# Point mutations in a minibinder against a thioesterase

The thioesterase surface that the binder covers combines part of a helix with several strands and loops, including a stretch near the target's C-terminus. The binder is an 85-residue miniprotein. All structures and binding outcomes described here are computed predictions, not laboratory measurements.

Target sequence: MSDDLTDAQAGQIPAGYKPLNWTRGFGRQIGPLYERYQGDVCSLGFRVEEHHTNGLANCHGGMLMTVADVAWGRAISVARSHFWVTVRLTCDFLSGAKLGEWVEGDSEILAEEDDVYTVRGTLRAGDRVLMTGTAVYKVIGPREPRPGEKAYVEAARG

Starting design: SGRPRWIIRYEMEDDEGEERFIKVLVTRLGETLFSVVVLETDIDFDSDAARDVFTKQMVASVLFNQLGMKVDEIIMRGIEDIDDD

The predicted pose of the binder on its target:
Amino acid sequence: MSDDLTDAQAGQIPAGYKPLNWTRGFGRQIGPLYERYQGDVCSLGFRVEEHHTNGLANCHGGMLMTVADVAWGRAISVARSHFWVTVRLTCDFLSGAKLGEWVEGDSEILAEEDDVYTVRGTLRAGDRVLMTGTAVYKVIGPREPRPGEKAYVEAARG
Amino acid sequence: SGRPRWIIRYEMEDDEGEERFIKVLVTRLGETLFSVVVLETDIDFDSDAARDVFTKQMVASVLFNQLGMKVDEIIMRGIEDIDDD
């Protein structure tokens, strides 16, 4: 058993996943979410918990759409230094996720023009594809400073 | 005689409340093109790719918000490449 994880979480998180640093706002409400890098590919995942469900042990479709939006946009985060906004998200709901299942997804960039990206992505639980779709994202600029952030900048001399 | 350069020291608290930092050298290669070398960090990144994503987003944010510079592209470089820019 890893000394770095709680007992409850050590058995539920697949190897290589670590908490996603989105713990404020909506991310706090829908979390915990996790990320994994394998080379240049970033995957997002989460374990379906009771607060993600429709109250009948099925993950709410809206939660799946939220995760798809964030997960598929990670390809832009890897490709660019800037934040992005969703212009379009198209989701085909193919199968549901159950309480206790691990859901994960990623995407690939299909096209880019003038800071607008089209991606195609999936969400899956094991070998079962839950969702497939496309998304259009627009790069809008650098992130805003976080509350309490400290960054010290000085000109470097030669 | 060199290209414009800055040192950025970024400080944050990790999820456990510990103070962490990353220090980088930024070189301006064009109007909106920069290179970045990580000089020193005690942040426990999961991979080089995770570090690079974090660093690019942080540097773009700092350059824009503190210096008013638009950033379209950041190239991550190794410390051995400092003098090549």

Each candidate carries one binder mutation and is compared with the current lead, the best design up to that point. The first lead is the starting design, which cannot be placed reliably on the target.

(1) N65E puts an acid in place of an amide in the binder's helix, where N65 has no assignable contacts. The predicted effect is neutral, and the starting design stays. The candidate's position on the target is also uncertain, so no structural reading is possible.

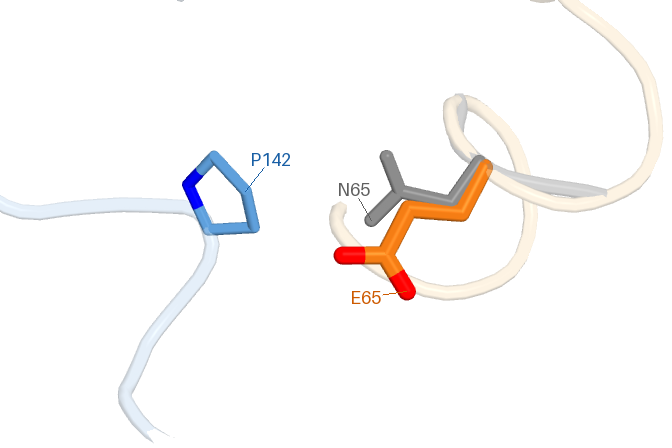
N65E near target P142, with the old binder laid onto the new pose, the old side chain gray, the new one orange and the target blue. These views use one predicted model apiece and draw its polar contacts as dashes; the description keeps to bonds found in a majority of the models.

(2) R5K exchanges one basic residue for another in the binder's first strand, where the partners of R5 are unknown. The candidate scores about level with the current lead and is not kept. Its binding mode remains unresolved.

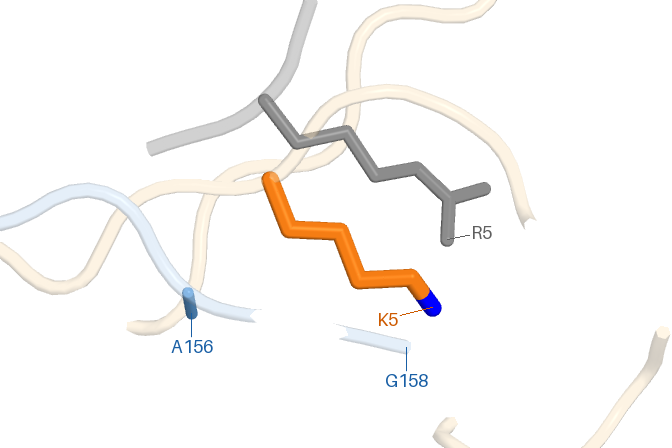
R5K with target A156 and G158.

(3) V53N replaces a helix valine, also without defined contacts, with a polar residue. The mutation is predicted to be damaging and is dropped. Neither design docks reliably, so contacts offer no explanation, although asparagine's low helix propensity may contribute.

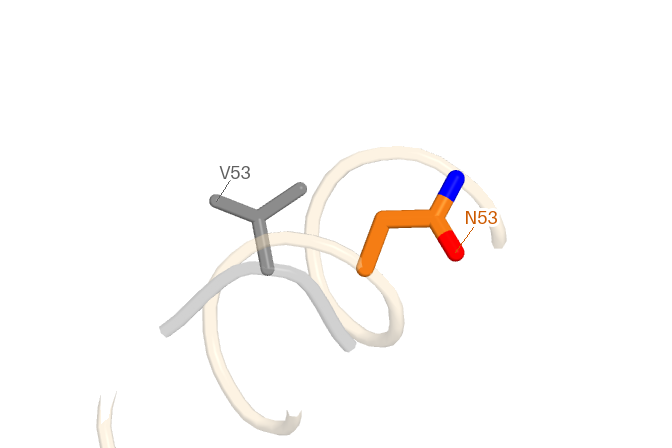
V53N with the old binder laid onto the new pose and no target residue close enough to draw.

(4) E73R reverses a charge in the binder's fourth strand, where no partner can be assigned to E73. This candidate scores above the starting design and becomes the current lead. The binder can now be placed, but R73 makes no persistent target contact. A more suitable overall charge is one possible reason for the gain.

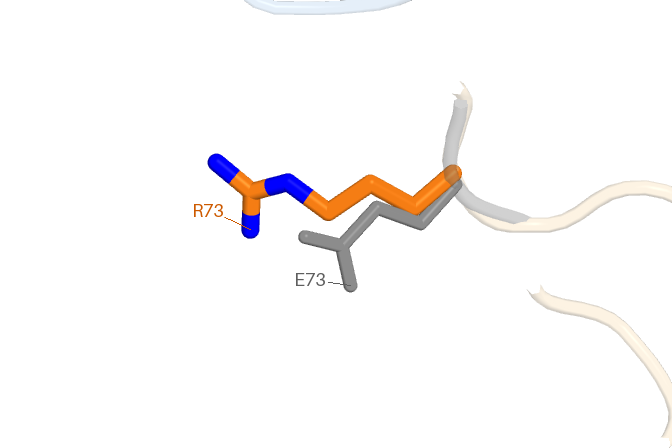
E73R, with no target residue close enough to draw.

(5) D15E lengthens an acidic loop residue that only grazes target N21. The modelled interaction gets stronger, and the mutation is carried forward. E15 has no lasting partner on the target, so the contacts leave the improvement unexplained.

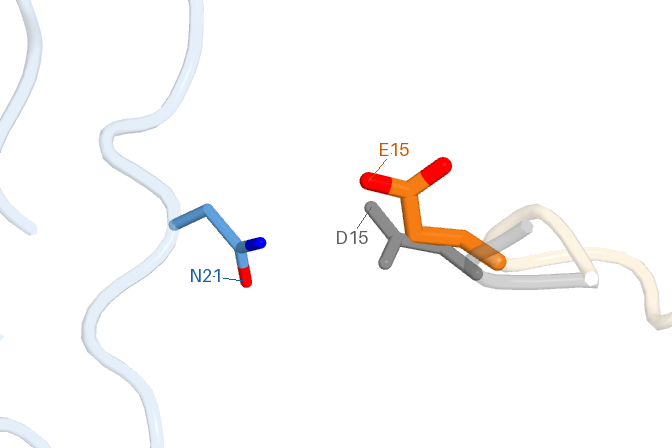
D15E with target N21.

(6) L25Y introduces an aromatic ring in the binder's second strand, where L25 makes marginal contact with target A156. The predicted effect is strongly negative, and leucine stays. Y25 likewise only brushes A156, while binder V53 gains contact with target S77. These changes do not account for the drop; the ring may fit poorly within the binder's own fold.

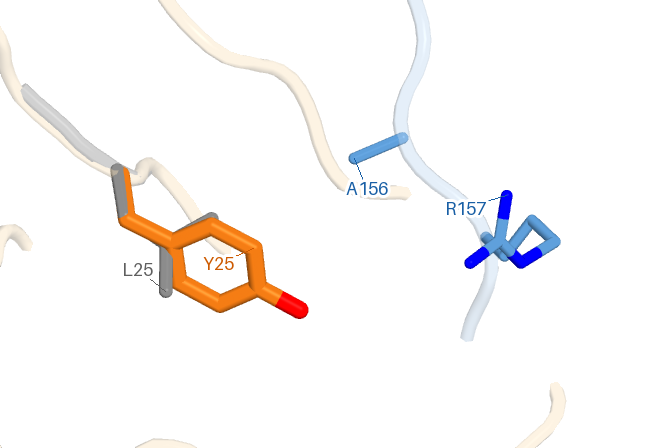
L25Y with target A156 and R157.

(7) N65Y alters a helix asparagine that, in the current lead, hydrogen-bonds to the backbone of target R143 and rests against target P145. The mutation is predicted to stabilize the complex and is kept. Y65 gives up the hydrogen bond but lies across target P142, E144 and P145, and binder L67 gains contact with target V153. Aromatic rings pack well against prolines, which probably explains the benefit. Glutamate offered no such surface, though it was tried before the binder had a defined position.

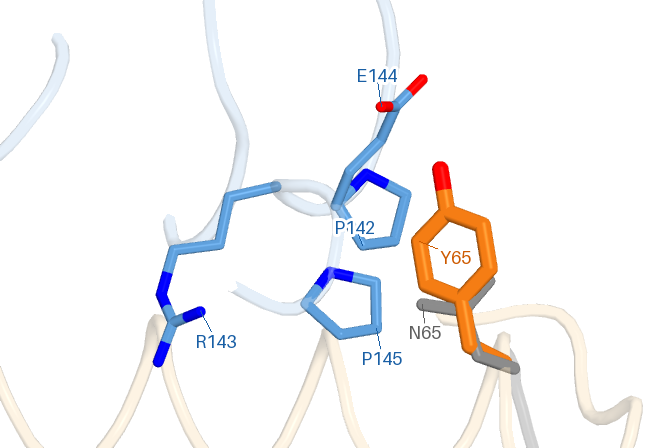
N65Y with target P142, R143, E144 and P145.

(8) R73K keeps the positive charge of a binder residue that now forms a salt bridge with target E112 and lies against target R80, despite their like charges. The modelled interaction gets weaker, so arginine is retained. K73 holds no stable target contact. Binder D72 also loses its salt bridge to R80, and binder A60 and L67 separate from target P142 and V153, respectively. Charge alone appears insufficient: arginine's flat guanidinium group can probably stack on R80 while reaching E112.

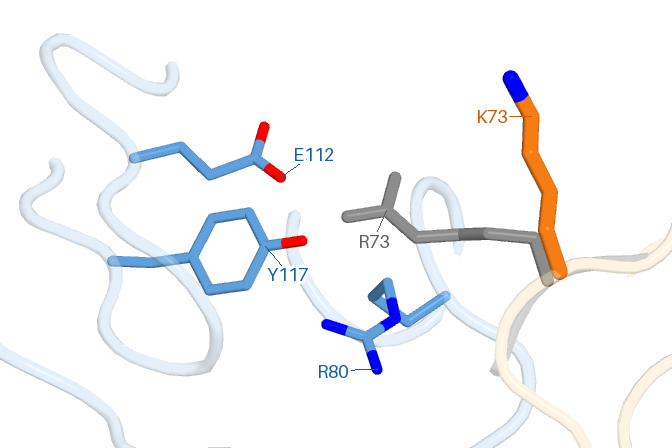
R73K with target R80, E112 and Y117.

(9) D46N removes the charge from a loop residue that sits against target K18. The change is predicted to be advantageous, making this candidate the current lead. N46 still touches K18, and binder Y10 loses a hydrogen bond to target R143. The contacts give no clear reason for the gain, but they suggest that the nearby lysine does not need an acidic partner.

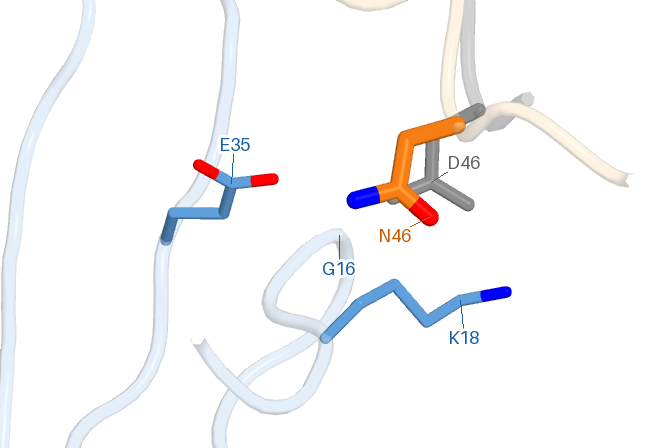
D46N with target G16, K18 and E35.

(10) L25M substitutes a flexible side chain of similar size for the leucine that skims target A156. The mutation is predicted to be tolerated, without benefit, and is not adopted. M25 has no consistent target contact. Together with L25Y, this suggests that side-chain bulk matters more here than touching A156.

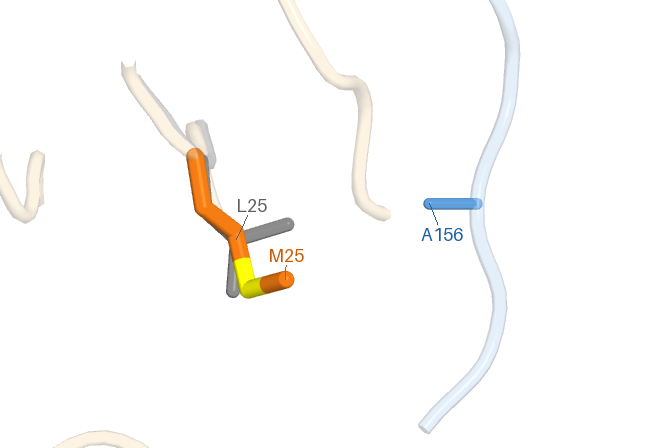
L25M with target A156.

(11) R9Y changes a first-strand residue whose backbone hydrogen-bonds to that of target Y152. The modelled interaction is essentially unchanged, and R9 remains. Y9 preserves the backbone pairing and adds side-chain packing against Y152, which apparently contributes little overall.

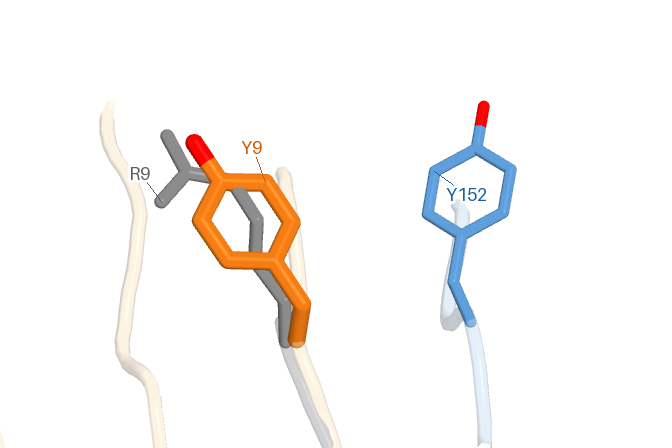
R9Y with target Y152.

(12) V62Y enlarges a helix residue that contacts target A151. The candidate scores far below the current lead and is discarded. Y62 reaches both A151 and target V153, but the binder's first strand shifts. The backbone of binder R5 pairs with target R157 instead of A156, binder I7 moves from A156 to target A155, and binder W6 loses contact with A155. The larger ring probably pushes the paired strands out of their preferred alignment.

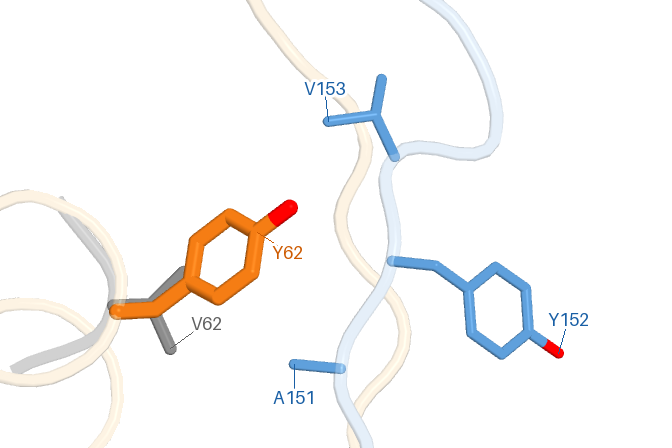
V62Y with target A151, Y152 and V153.

(13) R9L places an aliphatic side chain where arginine pairs through its backbone with target Y152. The predicted effect is negligible, and the current lead stands. L9 keeps the pairing and leans on Y152, while binder Y10 regains its hydrogen bond to target R143. Since arginine, tyrosine and leucine fare alike, this position seems to act mainly through its backbone.

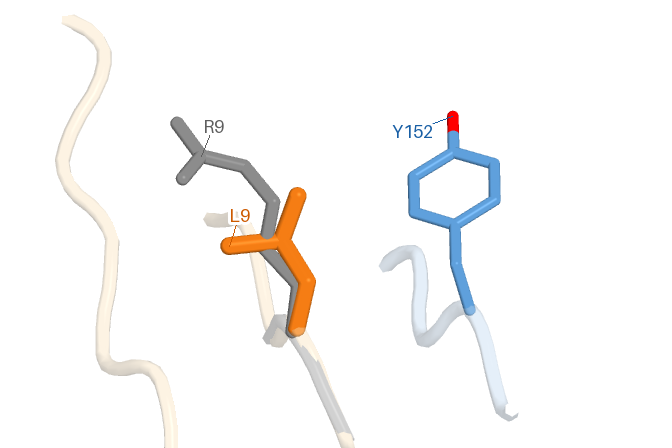
R9L with target Y152.

(14) V71Y replaces a loop valine that nestles against target H82 and hydrogen-bonds to it through the binder backbone. The mutation is predicted to destabilize the complex severely and is rejected. Y71 still touches and hydrogen-bonds to H82, and it also reaches target P142. However, binder K56 and V62 lose their packing with target S81 and A151, respectively, and binder D72 moves away from the like-charged target D115. Making room for the ring probably displaces the helix.

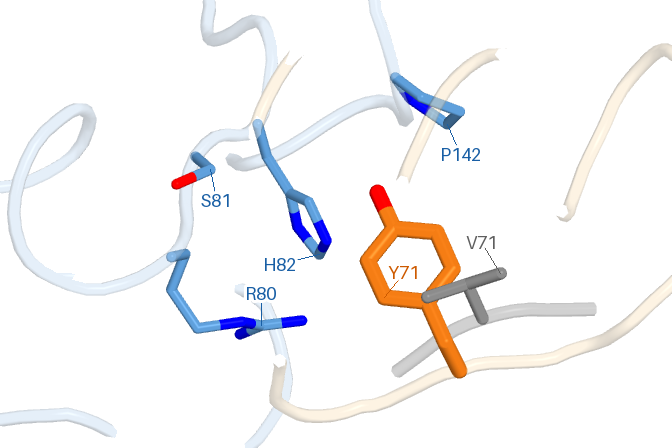
V71Y with target R80, S81, H82 and P142.

(15) A50L adds bulk to a helix alanine that lies against target Y37. The modelled interaction gets much weaker, and alanine stays. L50 contacts target E35 as well as Y37, but binder V71 loses its packing with target H82, and binder D72 parts from target R80 and D115, breaking the R80 salt bridge. Leucine may act as a wedge that tilts the binder away from these more distant partners.

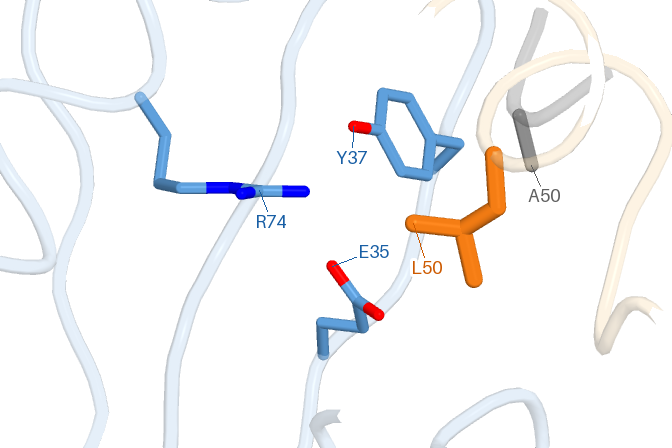
A50L with target E35, Y37 and R74.

(16) K56Y replaces a helix lysine that hydrogen-bonds to the backbone of target V78 and rests on target S81. The mutation is predicted to be highly damaging and is not kept. Y56 retains the S81 contact but not the hydrogen bond. Binder Q57 also leaves S81, and the charge of binder R73 is no longer close to target R80. The lysine's amine probably anchors a carbonyl at the end of the target helix, a role that tyrosine does not fill here.

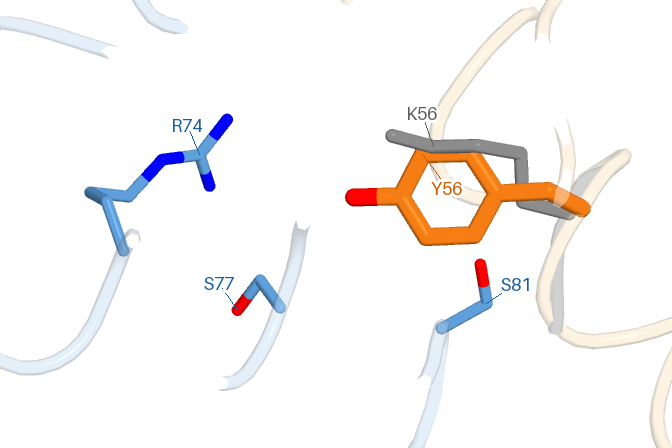
K56Y with target R74, S77 and S81, the old binder laid onto the new pose.

The best design overall is candidate 9, which carries D15E, D46N, N65Y and E73R. It scores far above the starting design, and its interface is predicted with confidence.

Final design: SGRPRWIIRYEMEDEEGEERFIKVLVTRLGETLFSVVVLETDIDFNSDAARDVFTKQMVASVLFYQLGMKVDRIIMRGIEDIDDD

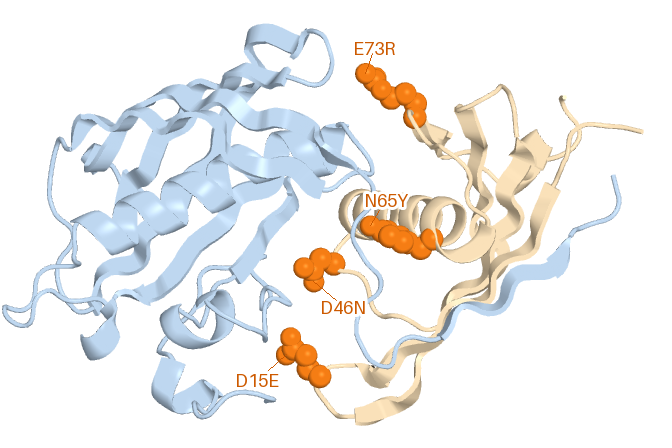
The final complex, with the target pale blue, the binder pale orange and the side chains that differ from the start as orange spheres.

Against this target, the predictions favor a binder strand paired with the C-terminal stretch. The backbones of binder R5, I7, R9 and E11 bond to those of target A156, E154, Y152 and K150, respectively, while hydrophobic binder W6, I8 and L67 cover target V153. Binder position 9 accepts varied side chains, all of which preserve the pairing.

Among binder side chains, the predictions favor an aromatic ring at 65 against target P142 and P145, lysine at 56 for the backbone of target V78, and arginine rather than lysine or glutamate at 73 beside target R80 and E112. Binder D72 adds a salt bridge to R80. Glutamate at 15 and asparagine at 46 are also preferred, for reasons the contacts do not reveal.

The main thing to avoid is extra bulk where the fit already appears close. The predictions favor binder alanine at 50 against target Y37, valines at 62 and 71 against target A151 and H82, and leucine or methionine at 25. The larger residues tried at 50, 62 and 71 each add local contact but disturb other parts of the interface, and predicted binding falls sharply.